The target is an Actinobacteria/chloroflexi VLRF1 release factor domain-containing protein.

Target sequence: MAVNDGSTTRVAFVSGDRLAGWVERFSTAHGTPVLTDVDGGLQLGAPDGAVALLQPPWPADGRPGRGSDVLARLISLAGQPRCIGAVLVRRGGYSVAVIRDGEILASKTGTGRIQGRPSTGGSSQQRMARRRANQADALAGVVAEHAARIFADHRVEYVAPGGDRPLLELVLAEPALKRYAALARLRFLDVPDPKAAALKTAAAQACAVRILVTDPLP

Starting minibinder sequence: MRYKLLKLKAWEDKKDGEYIYRFRATVKDLETGKIIKAKGYTNSEHFLDLEPTPEELEELVKR

Co-folded model of the target and the binder:
Amino acid sequence: MAVNDGSTTRVAFVSGDRLAGWVERFSTAHGTPVLTDVDGGLQLGAPDGAVALLQPPWPADGRPGRGSDVLARLISLAGQPRCIGAVLVRRGGYSVAVIRDGEILASKTGTGRIQGRPSTGGSSQQRMARRRANQADALAGVVAEHAARIFADHRVEYVAPGGDRPLLELVLAEPALKRYAALARLRFLDVPDPKAAALKTAAAQACAVRILVTDPLP
Amino acid sequence: MRYKLLKLKAWEDKKDGEYIYRFRATVKDLETGKIIKAKGYTNSEHFLDLEPTPEELEELVKR
Repeated sequence: MAVNDGSTTRVAFVSGDRLAGWVERFSTAHGTPVLTDVDGGLQLGAPDGAVALLQPPWPADGRPGRGSDVLARLISLAGQPRCIGAVLVRRGGYSVAVIRDGEILASKTGTGRIQGRPSTGGSSQQRMARRRANQADALAGVVAEHAARIFADHRVEYVAPGGDRPLLELVLAEPALKRYAALARLRFLDVPDPKAAALKTAAAQACAVRILVTDPLP
Repeated sequence: MRYKLLKLKAWEDKKDGEYIYRFRATVKDLETGKIIKAKGYTNSEHFLDLEPTPEELEELVKR
């Protein structure tokens, strides 16, 4: 079974150009690790039992990292300029952005208070449920239109999703985003509030190597 | 040891042109059973190593 017992979750986001220093500090703390290329990343297994999993921000997609060893190739891959279309949506608000090299090239942030079609007929419970569904559809349309407009001025290669998963799927199903819904999706961005400040955090994390650390066994 | 780290997320950022290291942590106080959530930043790159010392855990919970 997997070594992840679920008792402690420790995650860092480290840019590719600072990754070598991170690995050096891990090695000093735990001993020189064995580096193993595993599904979706690079595993560091230290002599004291500590394990780190280094996950690149995007797949190679025919553009593998270059270097003399697996770490150099991971750093190289993470340092490639990749253009990401980020879609972060919740009922309280949304942000859409084009991200490259950890920077926001274009963005739009808005509230989730979008007027949907009026709900008529039926009981009050039925009308409230229909109003909620109409508001979700209206929000998805607005978000998709903003995303399509912003993405069109850039060569977006990936979609980085975030926020409320059902709303995100409604947004990605919109006709305005048809060409982008077919793109590969990157790791879900764990940003709880899609405001402008959260978007800056999301942009940095979307282009970073994700590091998962597990303590040595006793 | 009084505090057990349950979750830690750390990443680099910039504030006023300087690198800082932001974090979000969930810590259990083993003496009270309470769950403590903390967030903040530091100028210490060490925090990205995800191995806070007992002293650093105490500082996290004093926020």

All structures and outcomes here are computed predictions, not measurements, and real binding may differ.

## Trial 1: K7S and Y19W

Lys7, on the binder's first strand, only grazes target Thr9, and Tyr19, on the second strand, hardly reaches target Arg18. Together, K7S and Y19W are predicted to enhance affinity, and the variant becomes the running best.

Ser7 remains marginal, but Trp19 now rests against target Arg18. A broad aromatic ring suits an arginine side chain and may explain the gain, although neither mutation is tested alone.

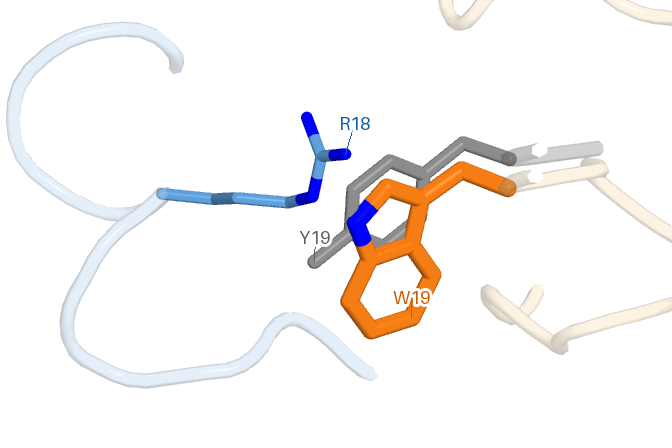
Y19W beside target Arg18, with the old side chain in gray, the new one in orange and the target in blue. These views use one predicted model apiece and draw its polar contacts as dashes; a bond that most other predictions lack is treated as absent in the text.

## Trial 2: L50Y and L60I

Binder Leu50, in a loop, nestles against target Arg10, Val11, Ala12 and Val213, and its backbone hydrogen-bonds to Arg10. Leu60, in the binder's second helix, has no lasting target contact. In the variant, predicted recognition of the target is far poorer than in the running best, and both mutations are discarded.

No reliable binding arrangement emerges. Tyrosine is probably too bulky for the niche that leucine fills, though L60I could also disturb the fold.

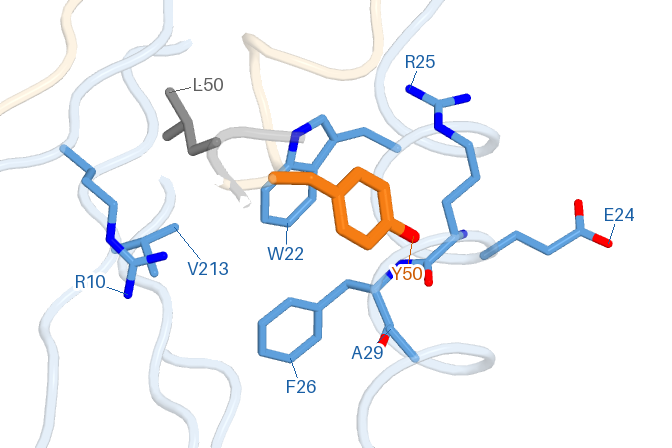
L50Y laid onto the earlier pose, near target Arg10, Trp22, Phe26 and Val213.

## Trial 3: L48D and L50D

Aspartate replaces both Leu50 and Leu48, which lies in the binder's first helix and hydrogen-bonds through its backbone to target Trp22. Predicted affinity after these mutations is greatly reduced, so the leucines stay.

The binder cannot be placed with confidence. Burying carboxylates against a largely nonpolar surface strips them of water, a likely source of the loss.

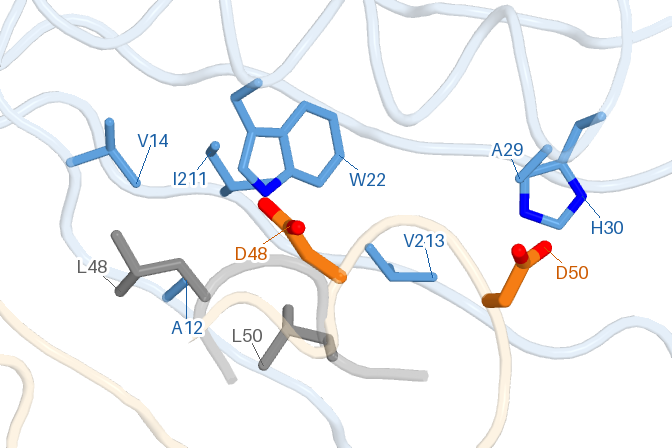
L48D and L50D laid onto the earlier pose, near target Ala12, Val14, Trp22 and Val213.

## Trial 4: E12L and D13H

Glu12, on the binder's first strand, touches target Val14, hydrogen-bonds to the backbone and side chain of target Ser15, and forms a salt bridge with target Arg18. Binder Asp13 only brushes target Lys200. The pair of mutations is modelled as strongly affinity-reducing and is dropped.

The complex is too uncertain to inspect. Leucine can supply none of glutamate's polar bonds, which makes E12L the likelier cause.

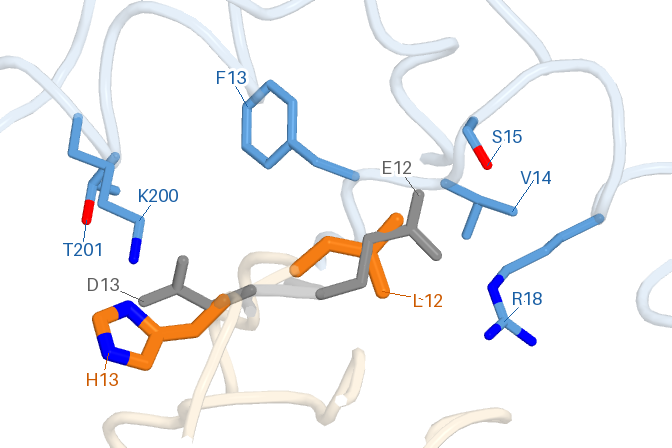
E12L and D13H superimposed on the earlier pose, with target Val14, Ser15, Arg18 and Lys200.

## Trial 5: L5Y and Y21Q

Binder Leu5 lies against target Thr8 and Arg10, with a backbone hydrogen bond to Thr8. On the binder's second strand, Tyr21 touches and hydrogen-bonds to target Arg18. Recognition is expected to be much poorer in this variant, and the running best stands.

Without a dependable structure, the cause is open: tyrosine may crowd the first strand, or glutamine may remove aromatic support from the second.

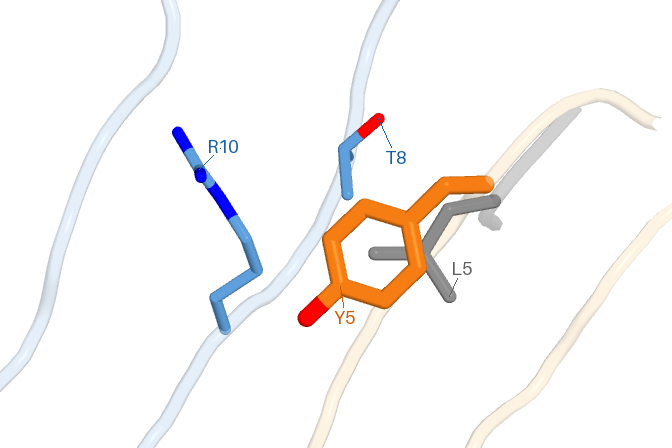
L5Y laid onto the earlier pose, beside target Thr8 and Arg10.

## Trial 6: D13E and E45V

Binder Asp13 is at the fringe, near target Lys200, whereas Glu45, in the binder's first helix, forms salt bridges with target Arg18 and Arg25. Computed affinity after D13E and E45V falls sharply, and neither is kept.

The binder has no well-defined position. D13E preserves charge, so suspicion falls mainly on valine, which cannot pair with the arginines and is also less suited to a helix.

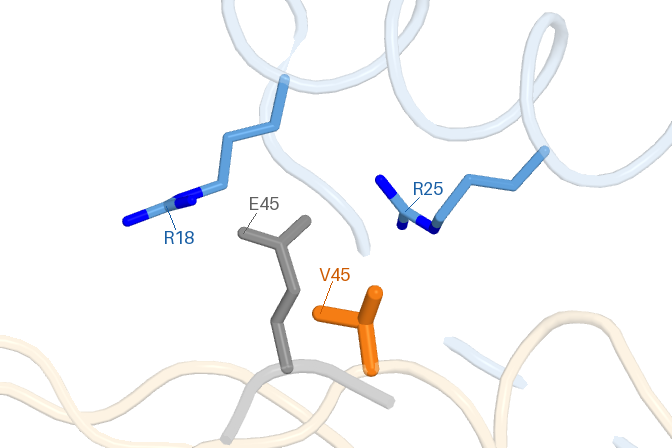
E45V superimposed on the earlier pose, with target Arg18 and Arg25.

## Trial 7: K9E and W19L

Lys9, on the binder's first strand, forms a salt bridge with target Asp190, while binder Trp19 leans on target Arg18. K9E with W19L is predicted to be an affinity-enhancing change, and both enter the running best.

Glu9 now lies against target Phe13, and Leu19 keeps the contact with target Arg18, although binder Tyr21 loses its hydrogen bond to that residue. These contacts do not readily explain the gain, but they suggest that the lost polar bonds are dispensable.

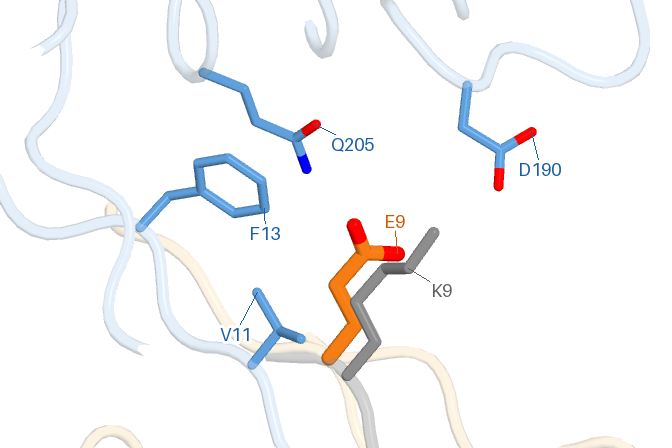
K9E among target Val11, Phe13, Asp190 and Gln205.

## Trial 8: D49F and E51D

Asp49, in the binder's first helix, forms a salt bridge with target Arg25, and Glu51, in the following loop, hydrogen-bonds to target His30. Modelled recognition is poorer than in the running best, so the variant is set aside.

Phe49 meets target Gly21, Trp22 and Arg25, and binder Asp13 gains a salt bridge with target Lys200. The shorter Asp51, however, loses steady contact with the target. That loss, or a poor fit of the rigid ring, may outweigh the new packing.

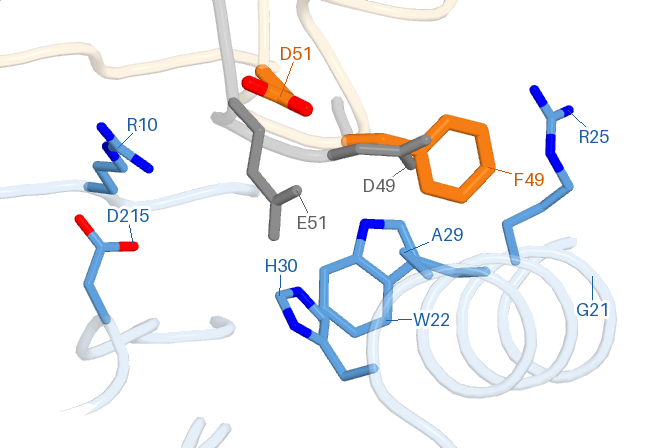
D49F and E51D near target Gly21, Trp22, Arg25 and His30.

## Trial 9: E9K and L50Y

Binder Glu9, which touches target Phe13, returns to lysine, and tyrosine again replaces binder Leu50 beside target Ala12 and Val213. Predicted affinity is greatly reduced, and the running best is unchanged.

No trustworthy complex results. L50Y has now accompanied a large loss with different partners, strengthening the inference that this niche cannot accommodate tyrosine.

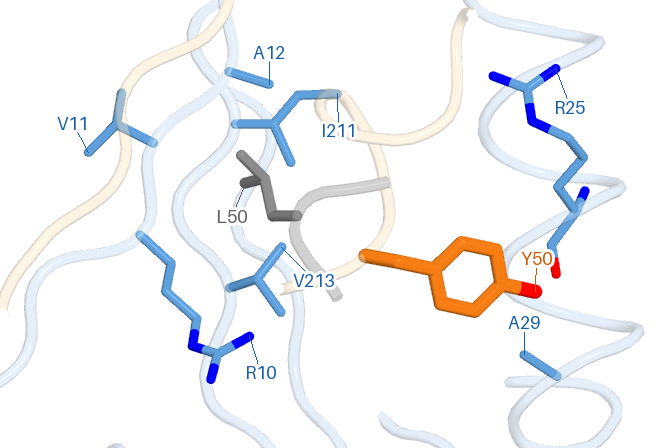
L50Y laid onto the earlier pose, among target Arg10, Val11, Ala12 and Val213.

## Trial 10: L8K and E45D

Binder Leu8 pairs backbone to backbone with Thr9 and Val11 on a target strand, and binder Glu45 bridges target Arg18 and Arg25. The combination is computed to be strongly affinity-reducing and is rejected.

The new contacts cannot be read reliably. Lysine may bring an unwelcome positive charge near target Arg10, while aspartate may be too short to serve both Arg18 and Arg25.

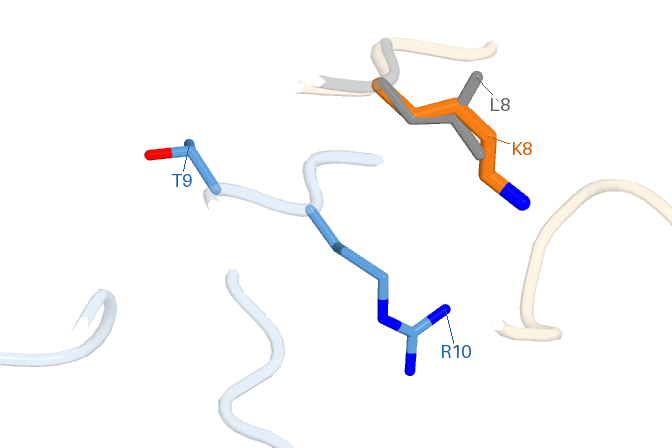
L8K beside target Thr9 and Arg10.

## Trial 11: L5I and E45D

Binder Glu45 is again shortened beside its arginine partners, this time with a mutation at binder Leu5, whose backbone bonds to target Thr8. Predicted recognition is poorer than in the running best, and neither mutation is retained.

Ile5 keeps the hydrogen bond and also touches Thr8. Asp45 pairs with target Arg25 but no longer packs against it or reaches target Arg18, suggesting that length matters as well as charge. The loss is milder than in trial 10, which implicates L8K there.

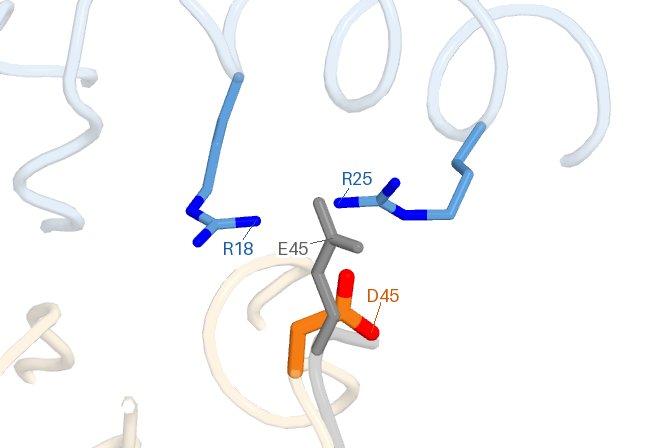
E45D with target Arg18 and Arg25.

## Trial 12: S7K and E51K

Binder Ser7 skims target Thr9, and binder Glu51 hydrogen-bonds to target His30. Expected affinity after both become lysine is much lower, so the variant is dropped.

Lys7 rests on Thr9 and Lys51 on His30, but the hydrogen bond is gone. Binder Glu9 also leaves target Phe13 and approaches the like charge of target Asp190. Both the missing bond and this repulsion could contribute.

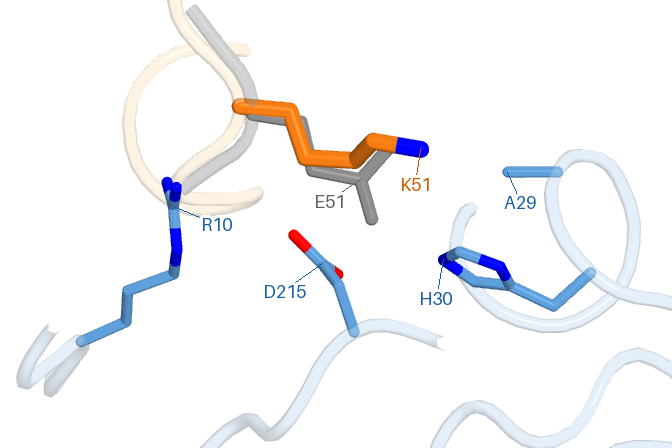
E51K near target Arg10, Ala29, His30 and Asp215.

## Trial 13: W11F

Trp11, on the binder's first strand, covers target Phe13, Thr201 and Gln205. W11F is predicted to be an affinity-reducing change, and tryptophan stays.

Phe11 no longer reaches Gln205. Elsewhere, binder Leu19 parts from target Arg18, while binder Leu5 gains contact with target Arg10. The smaller ring probably covers this patch less completely.

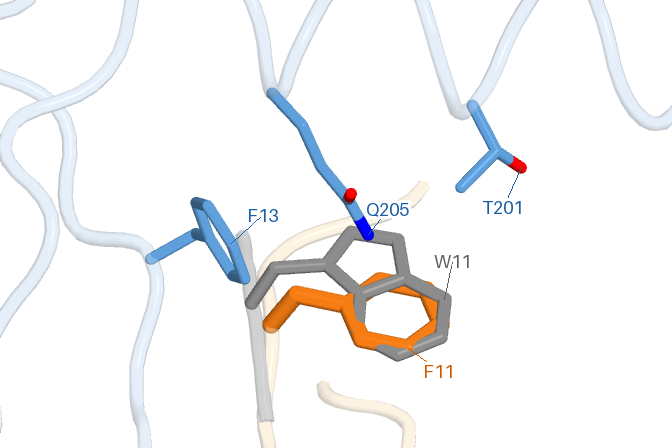
W11F beside target Phe13, Thr201 and Gln205.

## Trial 14: D49M

Methionine replaces binder Asp49, the salt-bridge partner of target Arg25. In this variant, computed recognition improves over the running best, and D49M is carried forward.

Met49 lies across target Trp22, Arg25 and Phe26, and binder Leu48 now also presses against Trp22. A flexible nonpolar chain on this aromatic helix face appears to be worth more than the salt bridge. Phenylalanine in trial 8 did not reach Phe26, and any benefit it offered may have been masked by E51D.

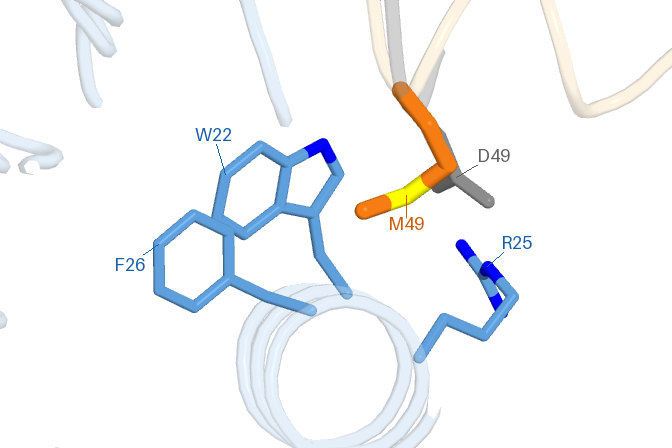
D49M with target Trp22, Arg25 and Phe26.

## Trial 15: L8S

Binder Leu8 engages target Thr9 and Val11 through its backbone alone. Predicted affinity after L8S is greatly reduced, and the mutation is discarded.

Ser8 preserves the strand pairing, and new contacts link binder Glu9 to target Val11 and the backbone of binder Met49 to target Arg10. Yet binder Leu48 loses its packing against target Val14 and Trp22, as does binder Leu50 against target Arg10. Leu8 probably holds these leucines in place, showing how a side chain can matter without touching the target.

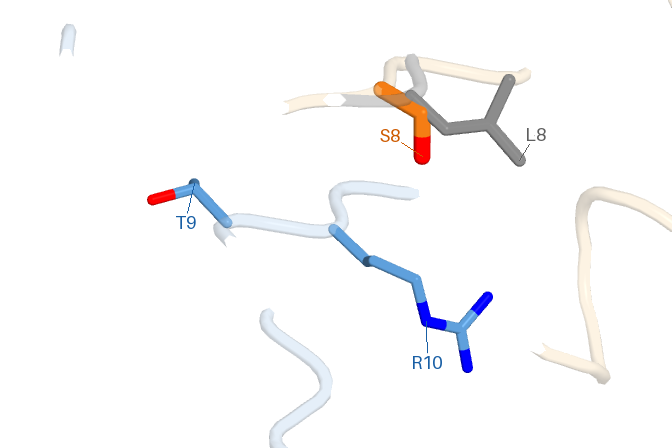
L8S beside target Thr9 and Arg10.

## Trial 16: L8V and L50H

Valine replaces the binder's strand-pairing Leu8, and histidine replaces its Leu50 against target Arg10, Val11, Ala12 and Val213. The change is modelled as strongly affinity-reducing and is not adopted.

Val8 keeps the pairing and touches target Arg10, but His50 only grazes target Arg10 and Ala29. Binder Leu48 shifts from target Val14 and Trp22 to Ala12. New hydrogen bonds from binder Tyr21 and Met49 apparently cannot offset the disrupted nonpolar cluster, for which either mutation may be responsible.

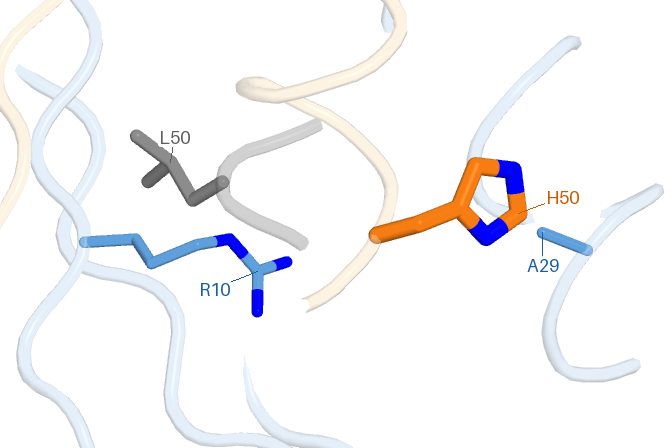
L50H near target Arg10 and Ala29, with the old binder laid onto the new pose.

## Trial 17: L6I and E9Q

Binder Leu6 pairs with the backbone of target Thr9, and binder Glu9 touches target Phe13. Predicted recognition is about equal to that of the running best, which remains in place.

Ile6 and Gln9 reproduce those contacts. Glutamine resembles glutamate in shape, so the negative charge at position 9 seems unnecessary.

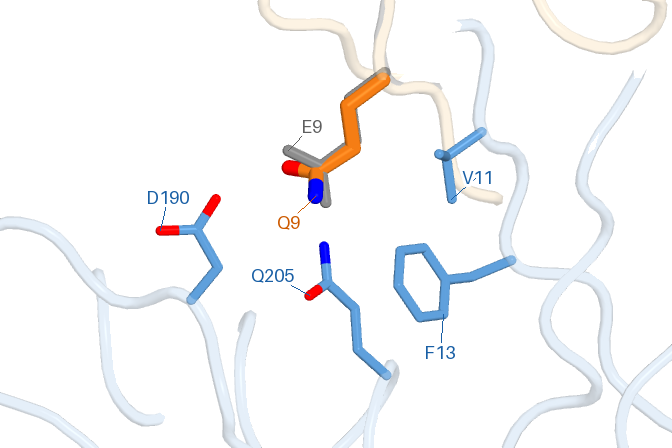
E9Q among target Val11, Phe13, Asp190 and Gln205.

## Trial 18: L6I and S7Y

Binder Leu6 and Ser7 both meet target Thr9, the former by backbone pairing and the latter by packing. Expected affinity after L6I and S7Y is essentially unchanged, and neither is carried forward.

Both contacts persist. Position 7 is probably open enough to hold a large ring without gaining from it.

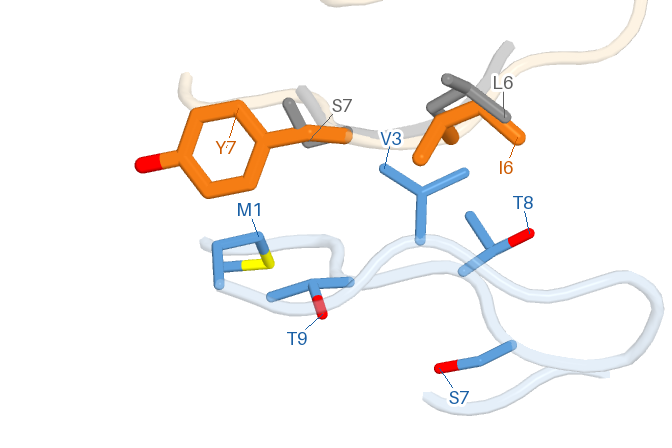
L6I and S7Y in the binder, near target Ser7, Thr8 and Thr9.

## The final design and what the target wants

The overall best is the design from trial 14. It differs from the start by K7S, K9E, Y19L and D49M, and is predicted to bind far better, with a confidently modelled interface.

Final sequence: MRYKLLSLEAWEDKKDGELIYRFRATVKDLETGKIIKAKGYTNSEHFLMLEPTPEELEELVKR

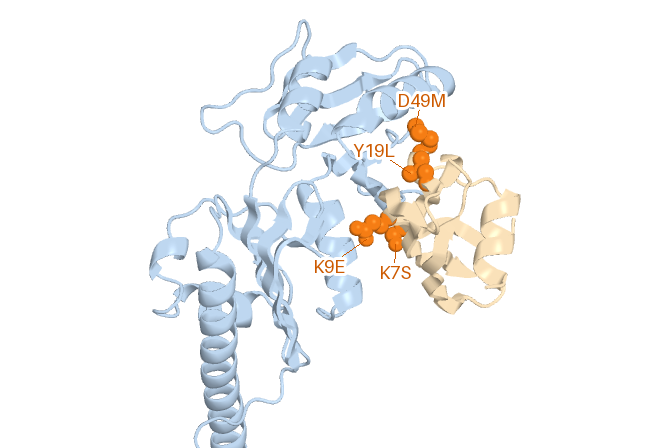
The whole final complex, with the target in pale blue, the binder in pale orange and side chains that differ from the start as orange spheres.

The predictions favor a binder whose first strand pairs, through positions 6, 8 and 10, with the backbone of target Thr9, Val11 and Phe13. On that strand, they prefer tryptophan at 11 against target Phe13 and Thr201, and leucine at 8, apparently as internal support. They also favor a nonpolar cluster: binder Leu48 on target Val14 and Trp22, binder Met49 on target Trp22, Arg25 and Phe26, and binder Leu50 in the niche by target Ala12 and Val213.

Around this cluster, glutamate appears best at binder position 12 for target Ser15 and Arg18, at 45 for target Arg25, and at 51 for target His30, although that evidence comes from paired mutations. Binder positions 6, 7, 9 and 19 allow some variety.

The predictions argue against shrinking Trp11, placing small or polar residues at position 8, putting charge into the nonpolar cluster or a ring at position 50, and shortening, removing or reversing the acidic side chains at 12, 45 and 51 in the ways tried here.